# Nanobody edits against dTTP/UTP pyrophosphatase, step by step

The target is dTTP/UTP pyrophosphatase, and the binder is a nanobody; residue numbers count straight along each chain as shown.

Target sequence: MASSSPRRQELLKQLGLEFESYAPEIDESVQYNETVEAYVERLAREKANTILQQFPQSIIIAADTSLSIDGKIIGKPESKQHAFDIWSTLSGRRHDVFSGICVAASNAIHSCVVKTSVEFQTLSMADMELYWATGEPLGKAGAYAIQGIAAQFIPRIEGSYTNVVGLPLFETIQLLKRVKAFN

Starting nanobody: QVQLVESGGGLVQAGASLRLSCAASGSISNSIYGANGWYRQAPGKQRELVAAILIDTGEPNYADSVKGRFTISRDRAKNMVYLQMNSLKPEDTAVYYCNFLEYFRGRGSMSWGQGTQVTVSS

Predicted complex (target, then binder):
Amino acid sequence: MASSSPRRQELLKQLGLEFESYAPEIDESVQYNETVEAYVERLAREKANTILQQFPQSIIIAADTSLSIDGKIIGKPESKQHAFDIWSTLSGRRHDVFSGICVAASNAIHSCVVKTSVEFQTLSMADMELYWATGEPLGKAGAYAIQGIAAQFIPRIEGSYTNVVGLPLFETIQLLKRVKAFN
Amino acid sequence: QVQLVESGGGLVQAGASLRLSCAASGSISNSIYGANGWYRQAPGKQRELVAAILIDTGEPNYADSVKGRFTISRDRAKNMVYLQMNSLKPEDTAVYYCNFLEYFRGRGSMSWGQGTQVTVSS
Repeated sequence: MASSSPRRQELLKQLGLEFESYAPEIDESVQYNETVEAYVERLAREKANTILQQFPQSIIIAADTSLSIDGKIIGKPESKQHAFDIWSTLSGRRHDVFSGICVAASNAIHSCVVKTSVEFQTLSMADMELYWATGEPLGKAGAYAIQGIAAQFIPRIEGSYTNVVGLPLFETIQLLKRVKAFN
Repeated sequence: QVQLVESGGGLVQAGASLRLSCAASGSISNSIYGANGWYRQAPGKQRELVAAILIDTGEPNYADSVKGRFTISRDRAKNMVYLQMNSLKPEDTAVYYCNFLEYFRGRGSMSWGQGTQVTVSS
């Protein structure tokens, strides 16, 4: 697996797969006029290709996930105030979670983009203070984890739950089958 | 009501280690929804989150400034929360507060200790 994300590693383990994890080094800069969809798919393919060159006899899984609202990418919180700014933007609205997935082997490279819409309830200052105090927002894109305490703020999603966690498992399995990963 | 008492602070030189303890007493709920945390407040600064551990999963989370140096842990049987602080720096000098966050019957609440002083000399 070409990822250092613990949540992606745990999701893959749910499939009963044995794997090694590697952190690819690539340029994650957004390109001129690049959509979020194009961005996450490109990064997933670049991560997969980088690791495939090191392990050409292996099957490589790579992913990249970005949150978007108002056409802008939402990153990880850099401070308490930054987390509050993020949550104020998400409060009472829907935002999108995009993942690019790539499964690569020496004979085939396949990728796709998965979109999920996530709705937040209106968040009070008290909600934000308490949620920050859990520590869960630290290191999380969008300053939340749907699998955790933030679930109480999310009345509905449209799409893939595992995509919001960090790796859309349904689509990952479909790509693995196309590369004959279960041979 | 949860009551929290911190201990283990002191004066140490840079590079040393300290272990902070937080004893919880009172109504220790069987709630699975909440967190135990350590905050610190240096003179003239706002109180900041240092580390937290989720009650249900035991998942720890750390501020970037302490990641790799500090470890939070919990002993549920003894109602104790610990902060192991290694490779201490002068900028770690602060009053350290234990907190307990609990969601009970749909309501969230936070409890705080009185604090323990940690001073790191250069």

Every structure and every outcome below is a computed prediction, not a measurement, and would need testing at the bench.

1. Q: What happens when Gly34 to Ala, in CDR1, is paired with Met110 to Arg, in CDR3? In the starting design Gly34 only grazes the target's Ile149, while Met110 packs against the target's Leu130 and Ala133. A: The pair ranks far lower, so the starting design remains the running best. The model no longer settles on a placement for the nanobody, leaving no new contacts to read. A likely reason is that Arg brings a positive charge to a greasy patch where Met sat comfortably, though the two edits are not separated here.

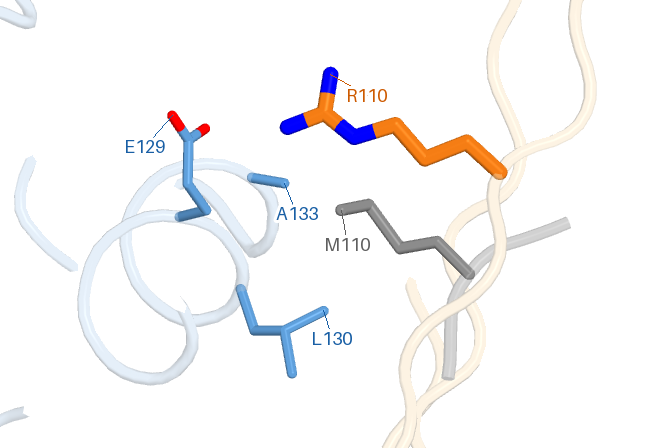
Met110 to Arg beside the target's Glu129, Leu130 and Ala133, with the old side chain gray, the new one orange and the target's residues blue. Each close-up shows one of several predicted models, with close polar atoms joined by dashes; some don't hold up in repeat predictions, and the text doesn't count them.

2. Q: How does the nanobody respond to Asn61 to Ser, in CDR2, together with Leu101 to Phe, in CDR3? Asn61 packs on the target's Gly135 and Leu138 and hydrogen-bonds to its Lys140. Leu101 packs on the target's Leu130, Ala133 and Thr134. A: This pair is predicted to be strongly harmful, and the running best does not change. No reliable docked arrangement comes back. Ser is shorter than Asn and Phe is bulkier than Leu, so either could upset the fit; the step cannot say which does.

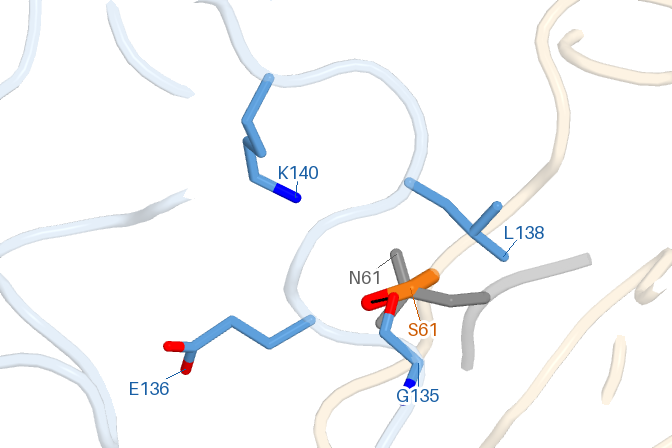
Asn61 to Ser near the target's Gly135, Glu136, Leu138 and Lys140.

3. Q: What do two aromatic swaps do, Tyr33 to Phe in CDR1 and Tyr103 to Trp in CDR3? Tyr33 packs on the target's Ile149 and its side chain hydrogen-bonds to that residue's backbone. Tyr103 packs on the target's Leu130 and Ile149. A: Computed binding goes down, plainly but not drastically, and the edits are not kept. Trp103 actually spreads over more of the target: Leu130, Tyr131, Thr134, Ile149 and Gln152. Phe33, however, merely brushes Gln152, and the binder's Leu101 loses its packing on Leu130. Phe has no hydroxyl with which to replace the lost hydrogen bond, which may be part of the cost.

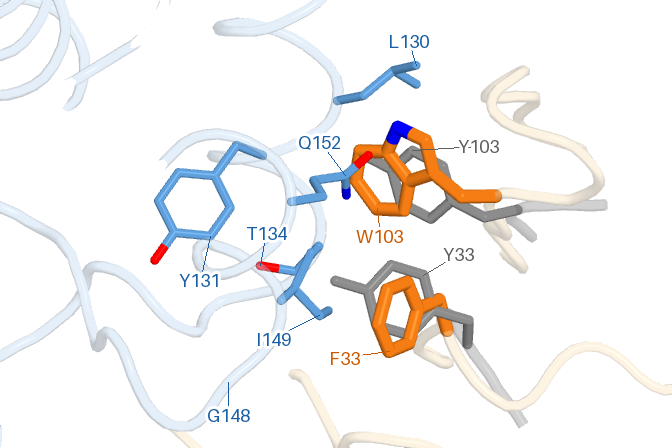
Tyr103 to Trp and Tyr33 to Phe, with the target's Leu130, Tyr131, Thr134, Gly148, Ile149 and Gln152.

4. Q: Can CDR1 and CDR2 take larger side chains, with Ala35 to Lys and Leu54 to Phe? Ala35 packs on the target's Thr134. Leu54 lightly touches the target's Thr134, Glu136 and Ile149. A: The double edit ranks far below the running best, which stays in place. The predicted complex loses its definition, so neither new side chain has contacts worth interpreting. Lys is much longer than Ala and carries a charge, a plausible source of trouble beside Thr134, but Phe54 could share the blame.

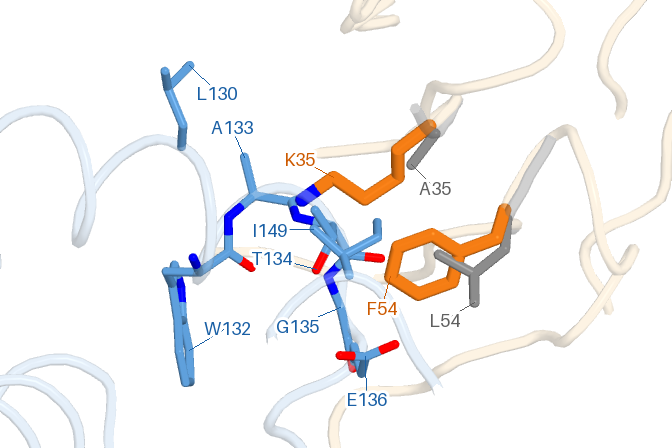
Leu54 to Phe and Ala35 to Lys, laid onto the earlier pose, near the target's Leu130, Trp132, Ala133, Thr134, Gly135, Glu136 and Ile149.

5. Q: What follows from Tyr103 to Phe and Met110 to Trp, both in CDR3? Tyr103 rests on the target's Leu130 and Ile149, and Met110 on Leu130 and Ala133. A: The pair is predicted to destabilize the complex severely, and the running best holds. The binder's position becomes uncertain. Phe keeps the aromatic ring, and the starting model shows no hydrogen bond from Tyr103 to lose, so the contacts do not explain the size of the drop. Bulky Trp110 is a possible culprit, not a proven one.

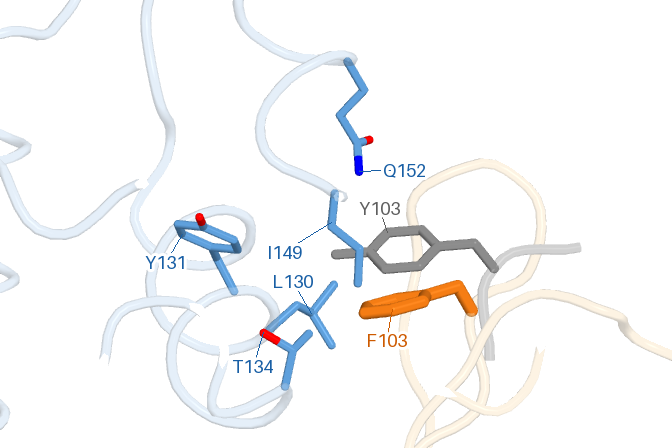
Tyr103 to Phe, with the target's Leu130, Tyr131, Thr134, Ile149 and Gln152.

6. Q: What if rings go in at Ala35 to His, in CDR1, and Asn61 to Trp, in CDR2? Ala35 packs on the target's Thr134; Asn61 packs on Gly135 and Leu138 and hydrogen-bonds to Lys140. A: Computed binding drops a long way, and neither edit is carried forward. Again the model cannot place the nanobody with any assurance. Both replacements are much larger than the originals, so crowding is a reasonable guess.

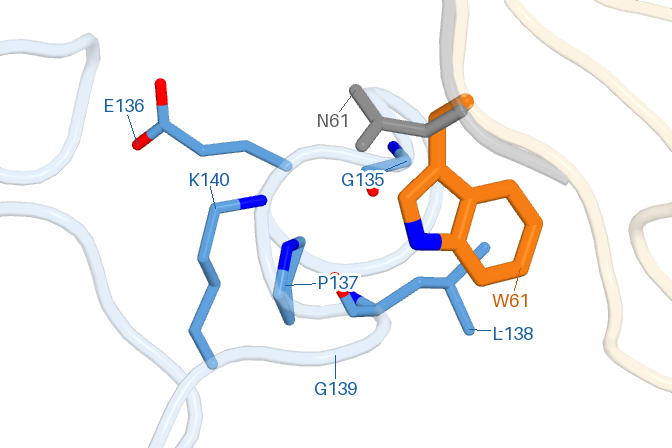
Asn61 to Trp, laid onto the earlier pose, near the target's Gly135, Glu136, Pro137, Leu138, Gly139 and Lys140.

7. Q: How does CDR2 tolerate Ala52 to Ser with Leu54 to Lys? Both old residues make only light contact: Ala52 with the target's Ala133, Thr134 and Gly135, and Leu54 with Thr134, Glu136 and Ile149. A: It ranks much lower, leaving the running best as it was. No trustworthy interface forms. Lys could in principle have been drawn to the negative charge of Glu136, yet no such benefit appears, and the old contacts alone do not explain so large a fall.

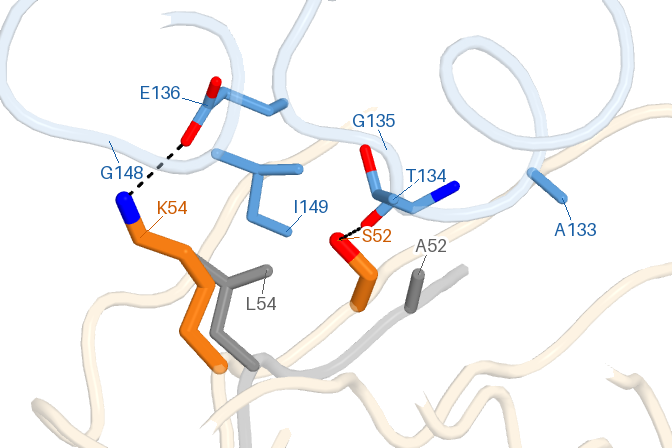
Leu54 to Lys and Ala52 to Ser, near the target's Ala133, Thr134, Gly135, Glu136, Gly148 and Ile149.

8. Q: Does CDR3 accept Tyr103 to Ile alongside Gly108 to Met? Tyr103 packs on the target's Leu130 and Ile149, while Gly108 just reaches Leu130. A: The combination is predicted to be very harmful and is set aside. The docked position dissolves into uncertainty. Ile is greasy but lacks the broad ring of Tyr, so it may cover less of the target; the added bulk of Met108 may also matter.

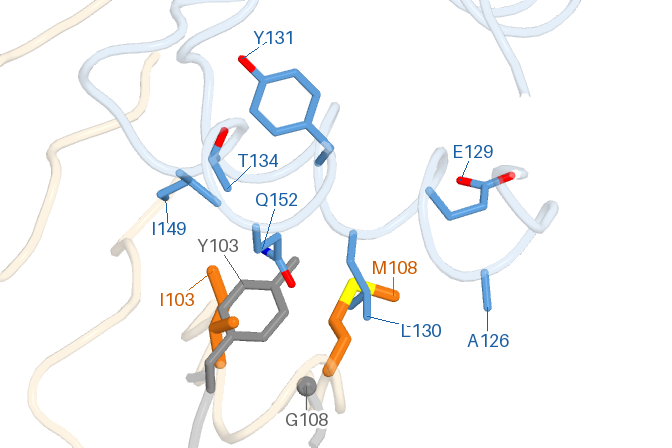
Tyr103 to Ile and Gly108 to Met, laid onto the earlier pose, with the target's Ala126, Glu129, Leu130, Tyr131, Thr134, Ile149 and Gln152.

9. Q: What is the effect of Leu54 to Tyr, in CDR2, with Tyr103 to Gln, in CDR3? Leu54 skims the target's Thr134, Glu136 and Ile149; Tyr103 packs on Leu130 and Ile149. A: The running best survives, because this version falls far beneath it. The model offers no dependable arrangement. Gln is polar and has no ring, making it a poorer match for greasy Leu130 and Ile149, which probably contributes.

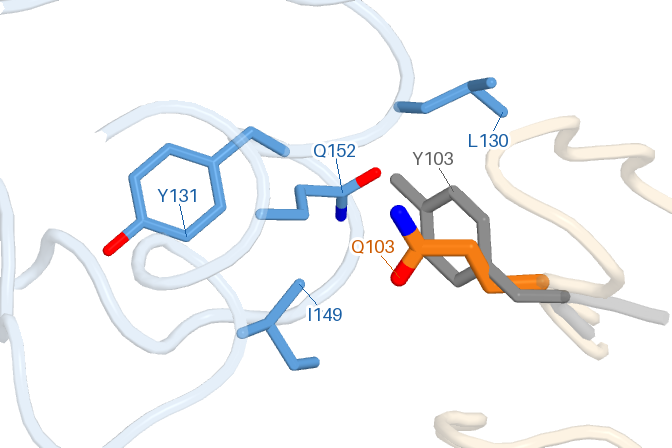
Tyr103 to Gln, laid onto the earlier pose, near the target's Leu130, Tyr131, Ile149 and Gln152.

10. Q: What happens when charges replace two tyrosines, through Tyr33 to Asp in CDR1 and Tyr103 to Arg in CDR3? Tyr33 packs on the target's Ile149 and hydrogen-bonds to its backbone; Tyr103 packs on Leu130 and Ile149. A: The complex is predicted to be heavily destabilized, and the edits are dropped. Where the nanobody sits is no longer clear. Charged groups are costly to bury against greasy side chains, which suits this result, though the two effects remain tangled.

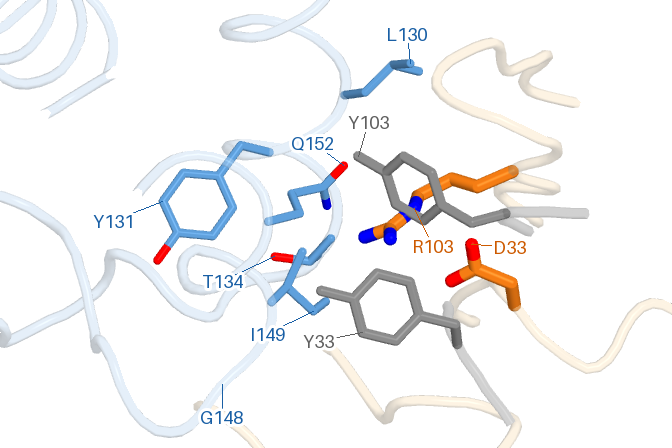
Tyr103 to Arg and Tyr33 to Asp, with the target's Leu130, Tyr131, Thr134, Gly148, Ile149 and Gln152.

11. Q: What do Glu59 to Gly, in CDR2, and Gly108 to Ser, in CDR3, do together? Glu59 forms a salt bridge with the target's Lys140, and Gly108 makes slight contact with Leu130. A: Computed binding goes down sharply, so the running best stands. The interface cannot be modelled with confidence. Gly has no side chain to pair with the positive charge of Lys140, and losing that attraction is the likelier problem, though Ser108 is not cleared.

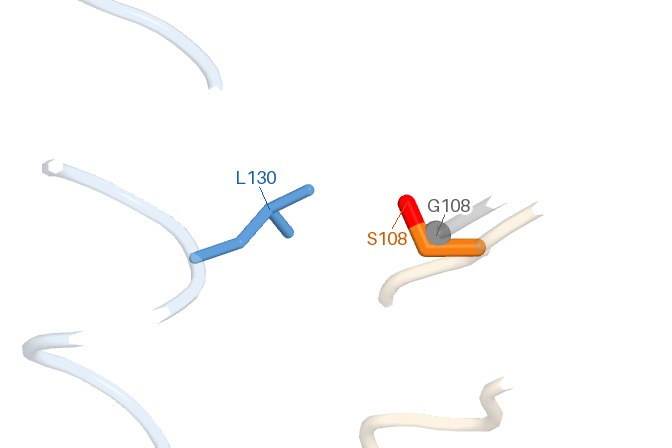
Gly108 to Ser, laid onto the earlier pose, beside the target's Leu130.

12. Q: How do Asn61 to Leu, in CDR2, and Leu101 to Gly, in CDR3, fare? Asn61 packs on the target's Gly135 and Leu138 and hydrogen-bonds to Lys140; Leu101 packs on Leu130, Ala133 and Thr134. A: Far worse than the running best, which is retained. The prediction gives no firm placement. Leu61 cannot make the side-chain hydrogen bond and Gly101 gives up its greasy side chain, so both sites plausibly lose something.

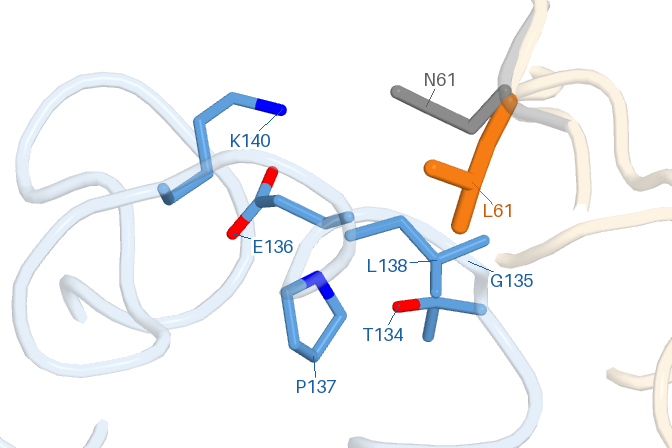
Asn61 to Leu, laid onto the earlier pose, with the target's Thr134, Gly135, Glu136, Pro137, Leu138 and Lys140.

13. Q: What does Tyr33 to Phe, in CDR1, do when joined by Leu101 to Val, in CDR3? Tyr33 packs on the target's Ile149 and hydrogen-bonds to its backbone. Leu101 packs on Leu130, Ala133 and Thr134. A: This version ranks higher and becomes the running best, so Phe33 and Val101 are carried forward. Phe33 has no lasting contact, and Val101 keeps Ala133 and Thr134 but not Leu130. Meanwhile the binder's Tyr103 gains a side-chain hydrogen bond to the backbone of the target's Tyr131. That gain may help offset the losses; the pair does not reveal which edit matters more.

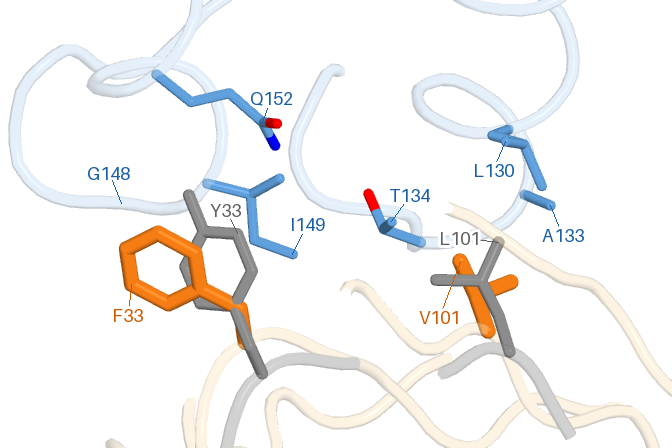
Leu101 to Val and Tyr33 to Phe, near the target's Leu130, Ala133, Thr134, Gly148, Ile149 and Gln152.

14. Q: With those edits in place, what do Tyr103 to Asn and Gly108 to Arg do in CDR3? Tyr103 now packs on the target's Leu130, Ile149 and Gln152 and hydrogen-bonds to the backbone of Tyr131. Gly108 barely meets Leu130. A: The change is predicted to be badly harmful and is not kept. Arg108 packs on Asp127 and Leu130 and forms a salt bridge with Asp127; the binder's Arg105 hydrogen-bonds to Gln121, and Val101 reaches Leu130. Yet Asn103 packs only on Leu130, with its own backbone hydrogen-bonding to Gln152, and the binder's Tyr39 loses Ala133. Small, polar Asn probably covers the greasy surface less well than Tyr.

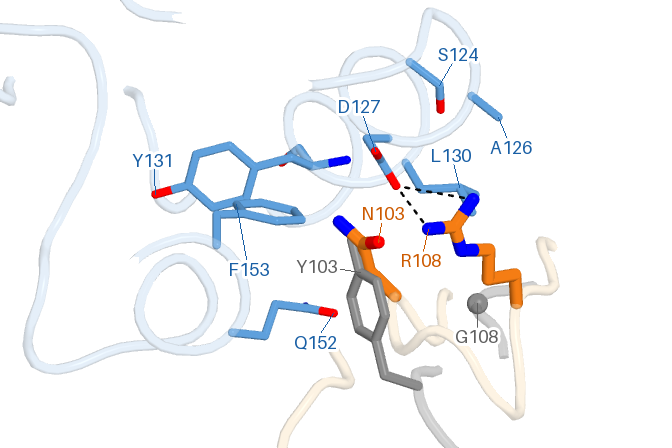
Tyr103 to Asn and Gly108 to Arg, with the target's Ser124, Ala126, Asp127, Leu130, Tyr131, Gln152 and Phe153.

15. Q: What do two small additions do, Gly34 to Ala in CDR1 and Ser109 to Thr in CDR3? Gly34 touches the target's Ile149 lightly, and Ser109 does the same with Leu130. A: The pair is predicted to be harmless: the ranking is about level, and the running best is left as it is. Ala34 and Thr109 keep the same faint contacts. Each edit adds little bulk, which fits the flat result. It also makes Ala34 a less likely cause of the first step's fall, although the background has changed since.

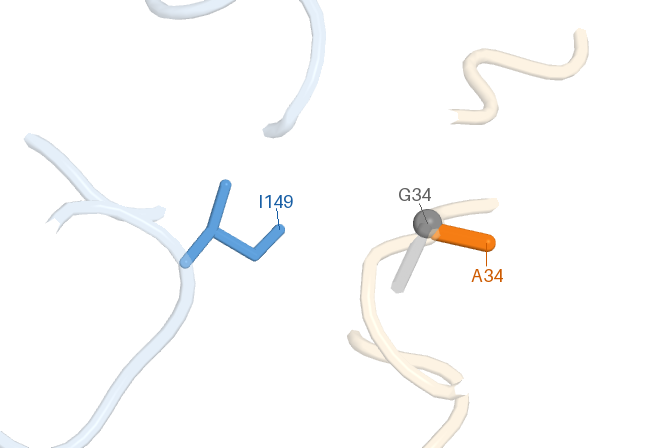
Gly34 to Ala beside the target's Ile149.

16. Q: How does CDR2 cope with Leu54 to Arg and Asn61 to Leu? Leu54 grazes the target's Thr134, Glu136 and Ile149, while Asn61 packs on Gly135 and Leu138 and hydrogen-bonds to Lys140. A: It lands far lower, and the running best carries on. The nanobody has no settled position in the model. Leu61 gives up the polar group that met Lys140, a possible reason, but Arg54 arrives at the same time.

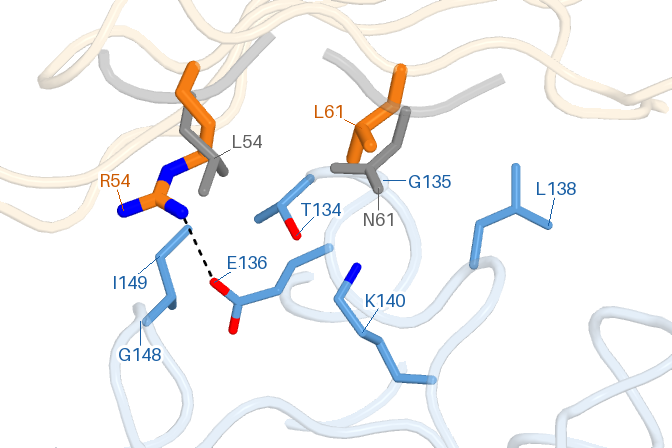
Asn61 to Leu and Leu54 to Arg, near the target's Thr134, Gly135, Glu136, Leu138, Lys140, Gly148 and Ile149.

17. Q: What comes of Asn61 to Ile, in CDR2, with Ser109 to Trp, in CDR3? Asn61 packs on the target's Gly135 and Leu138 and hydrogen-bonds to Lys140; Ser109 has a faint contact with Leu130. A: Computed binding falls steeply, and both edits are discarded. The nanobody moves to a different position, where neither Ile61 nor Trp109 holds a stable contact. Trp is far larger than Ser, so it may push the binder away, but losing Asn61 could contribute too.

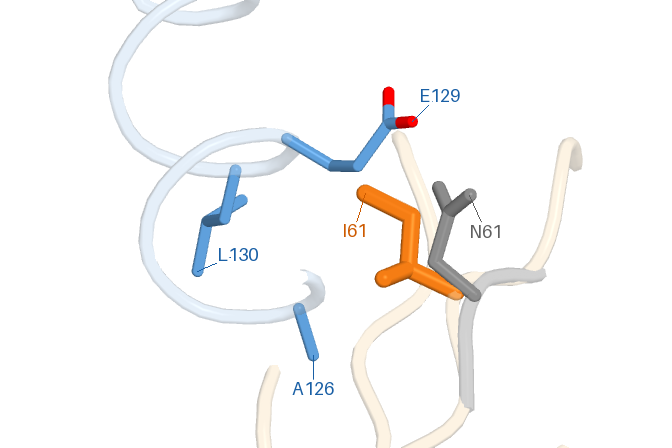
Asn61 to Ile, with the old binder laid onto the new pose, near the target's Ala126, Glu129 and Leu130.

18. Q: What do Asn99 to Gly and Tyr103 to Trp, both in CDR3, do to the running best? Asn99 hardly touches the target's Ala133. Tyr103 packs on Leu130, Ile149 and Gln152 and hydrogen-bonds to the backbone of Tyr131. A: The pair is predicted to be helpful, ranks higher and is carried forward. Trp103 packs on Leu130, Tyr131, Thr134, Ile149 and Gln152; Gly99 has no steady contact. The binder's Tyr39 gains a side-chain hydrogen bond to Ala133's backbone, and Val101 reaches Leu130. In exchange, Asn61 loses Leu138 and its bond to Lys140, and Met110 loses Leu130. Trp's broad aromatic surface probably helps, but Gly99's share is unknown.

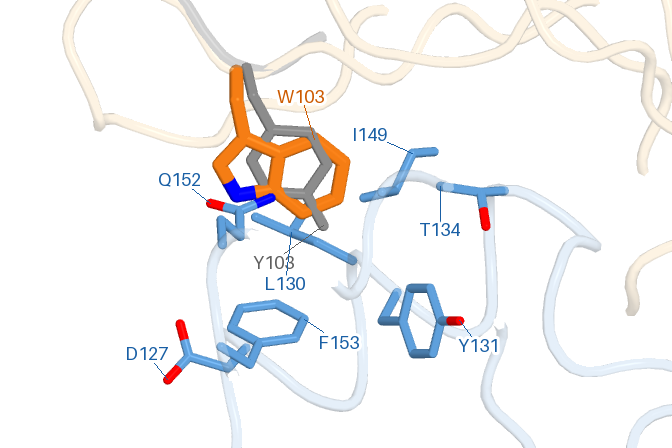
Tyr103 to Trp, with the target's Asp127, Leu130, Tyr131, Thr134, Ile149, Gln152 and Phe153.

The overall best is this last version, carrying Tyr33 to Phe, Asn99 to Gly, Leu101 to Val and Tyr103 to Trp. It is predicted to rank far above the starting design, with a confidently modelled interface.

Final nanobody: QVQLVESGGGLVQAGASLRLSCAASGSISNSIFGANGWYRQAPGKQRELVAAILIDTGEPNYADSVKGRFTISRDRAKNMVYLQMNSLKPEDTAVYYCGFVEWFRGRGSMSWGQGTQVTVSS

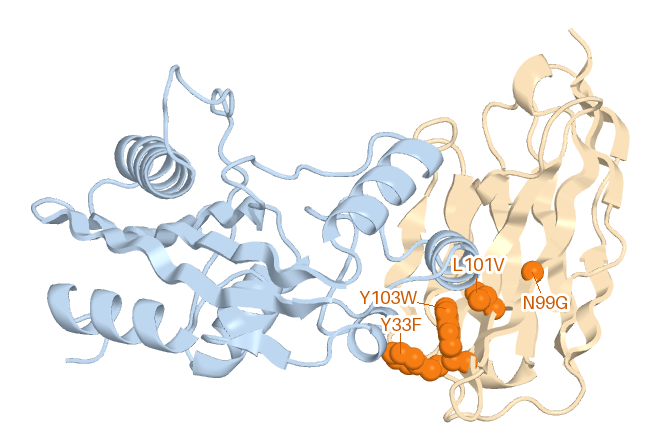
The whole final complex, with the target pale blue, the binder pale orange and the side chains that differ from the start shown as orange spheres.

What does this target want from a binder? The predictions favor a greasy, well-fitted CDR3 over the target's Leu130, Ala133, Thr134 and Ile149. Position 103 carries much of that surface and favors a broad aromatic. Trp is in the final design, but it ranked lower beside Leu101 and Phe33, so its value seems to depend on its neighbors. Ile, Gln, Arg and Asn there all appeared in pairs that ranked far lower. Position 101 favors a compact greasy side chain such as Val; Phe and Gly came only in harmful pairs. Met110 is best kept, since neither Arg nor Trp appeared in a helpful pair.

In CDR1, small Ala35 suits the space by Thr134 better than Lys or His appeared to. Position 33 accepts Phe, which packs on Ile149 in the final model, while Asp came in a harmful pair.

In CDR2, the predictions favor keeping Glu59 for its salt bridge with Lys140, though only one pair tested it. Asn61 also looks worth keeping: Ser, Trp, Leu and Ile all came in harmful pairs. Its hydrogen bond to Lys140 is not indispensable, however, because the final model lacks it. Leu54 deserves similar caution after Phe, Lys, Tyr and Arg.

The main things to avoid are charges facing the greasy patch and large side chains in tight places. Gly108 is safest left alone, and even a new salt bridge from Arg108 did not rescue its pair. Small changes at 34 and 109 look tolerable. Most edits were tested in pairs, so these are leanings about each position, not settled rules.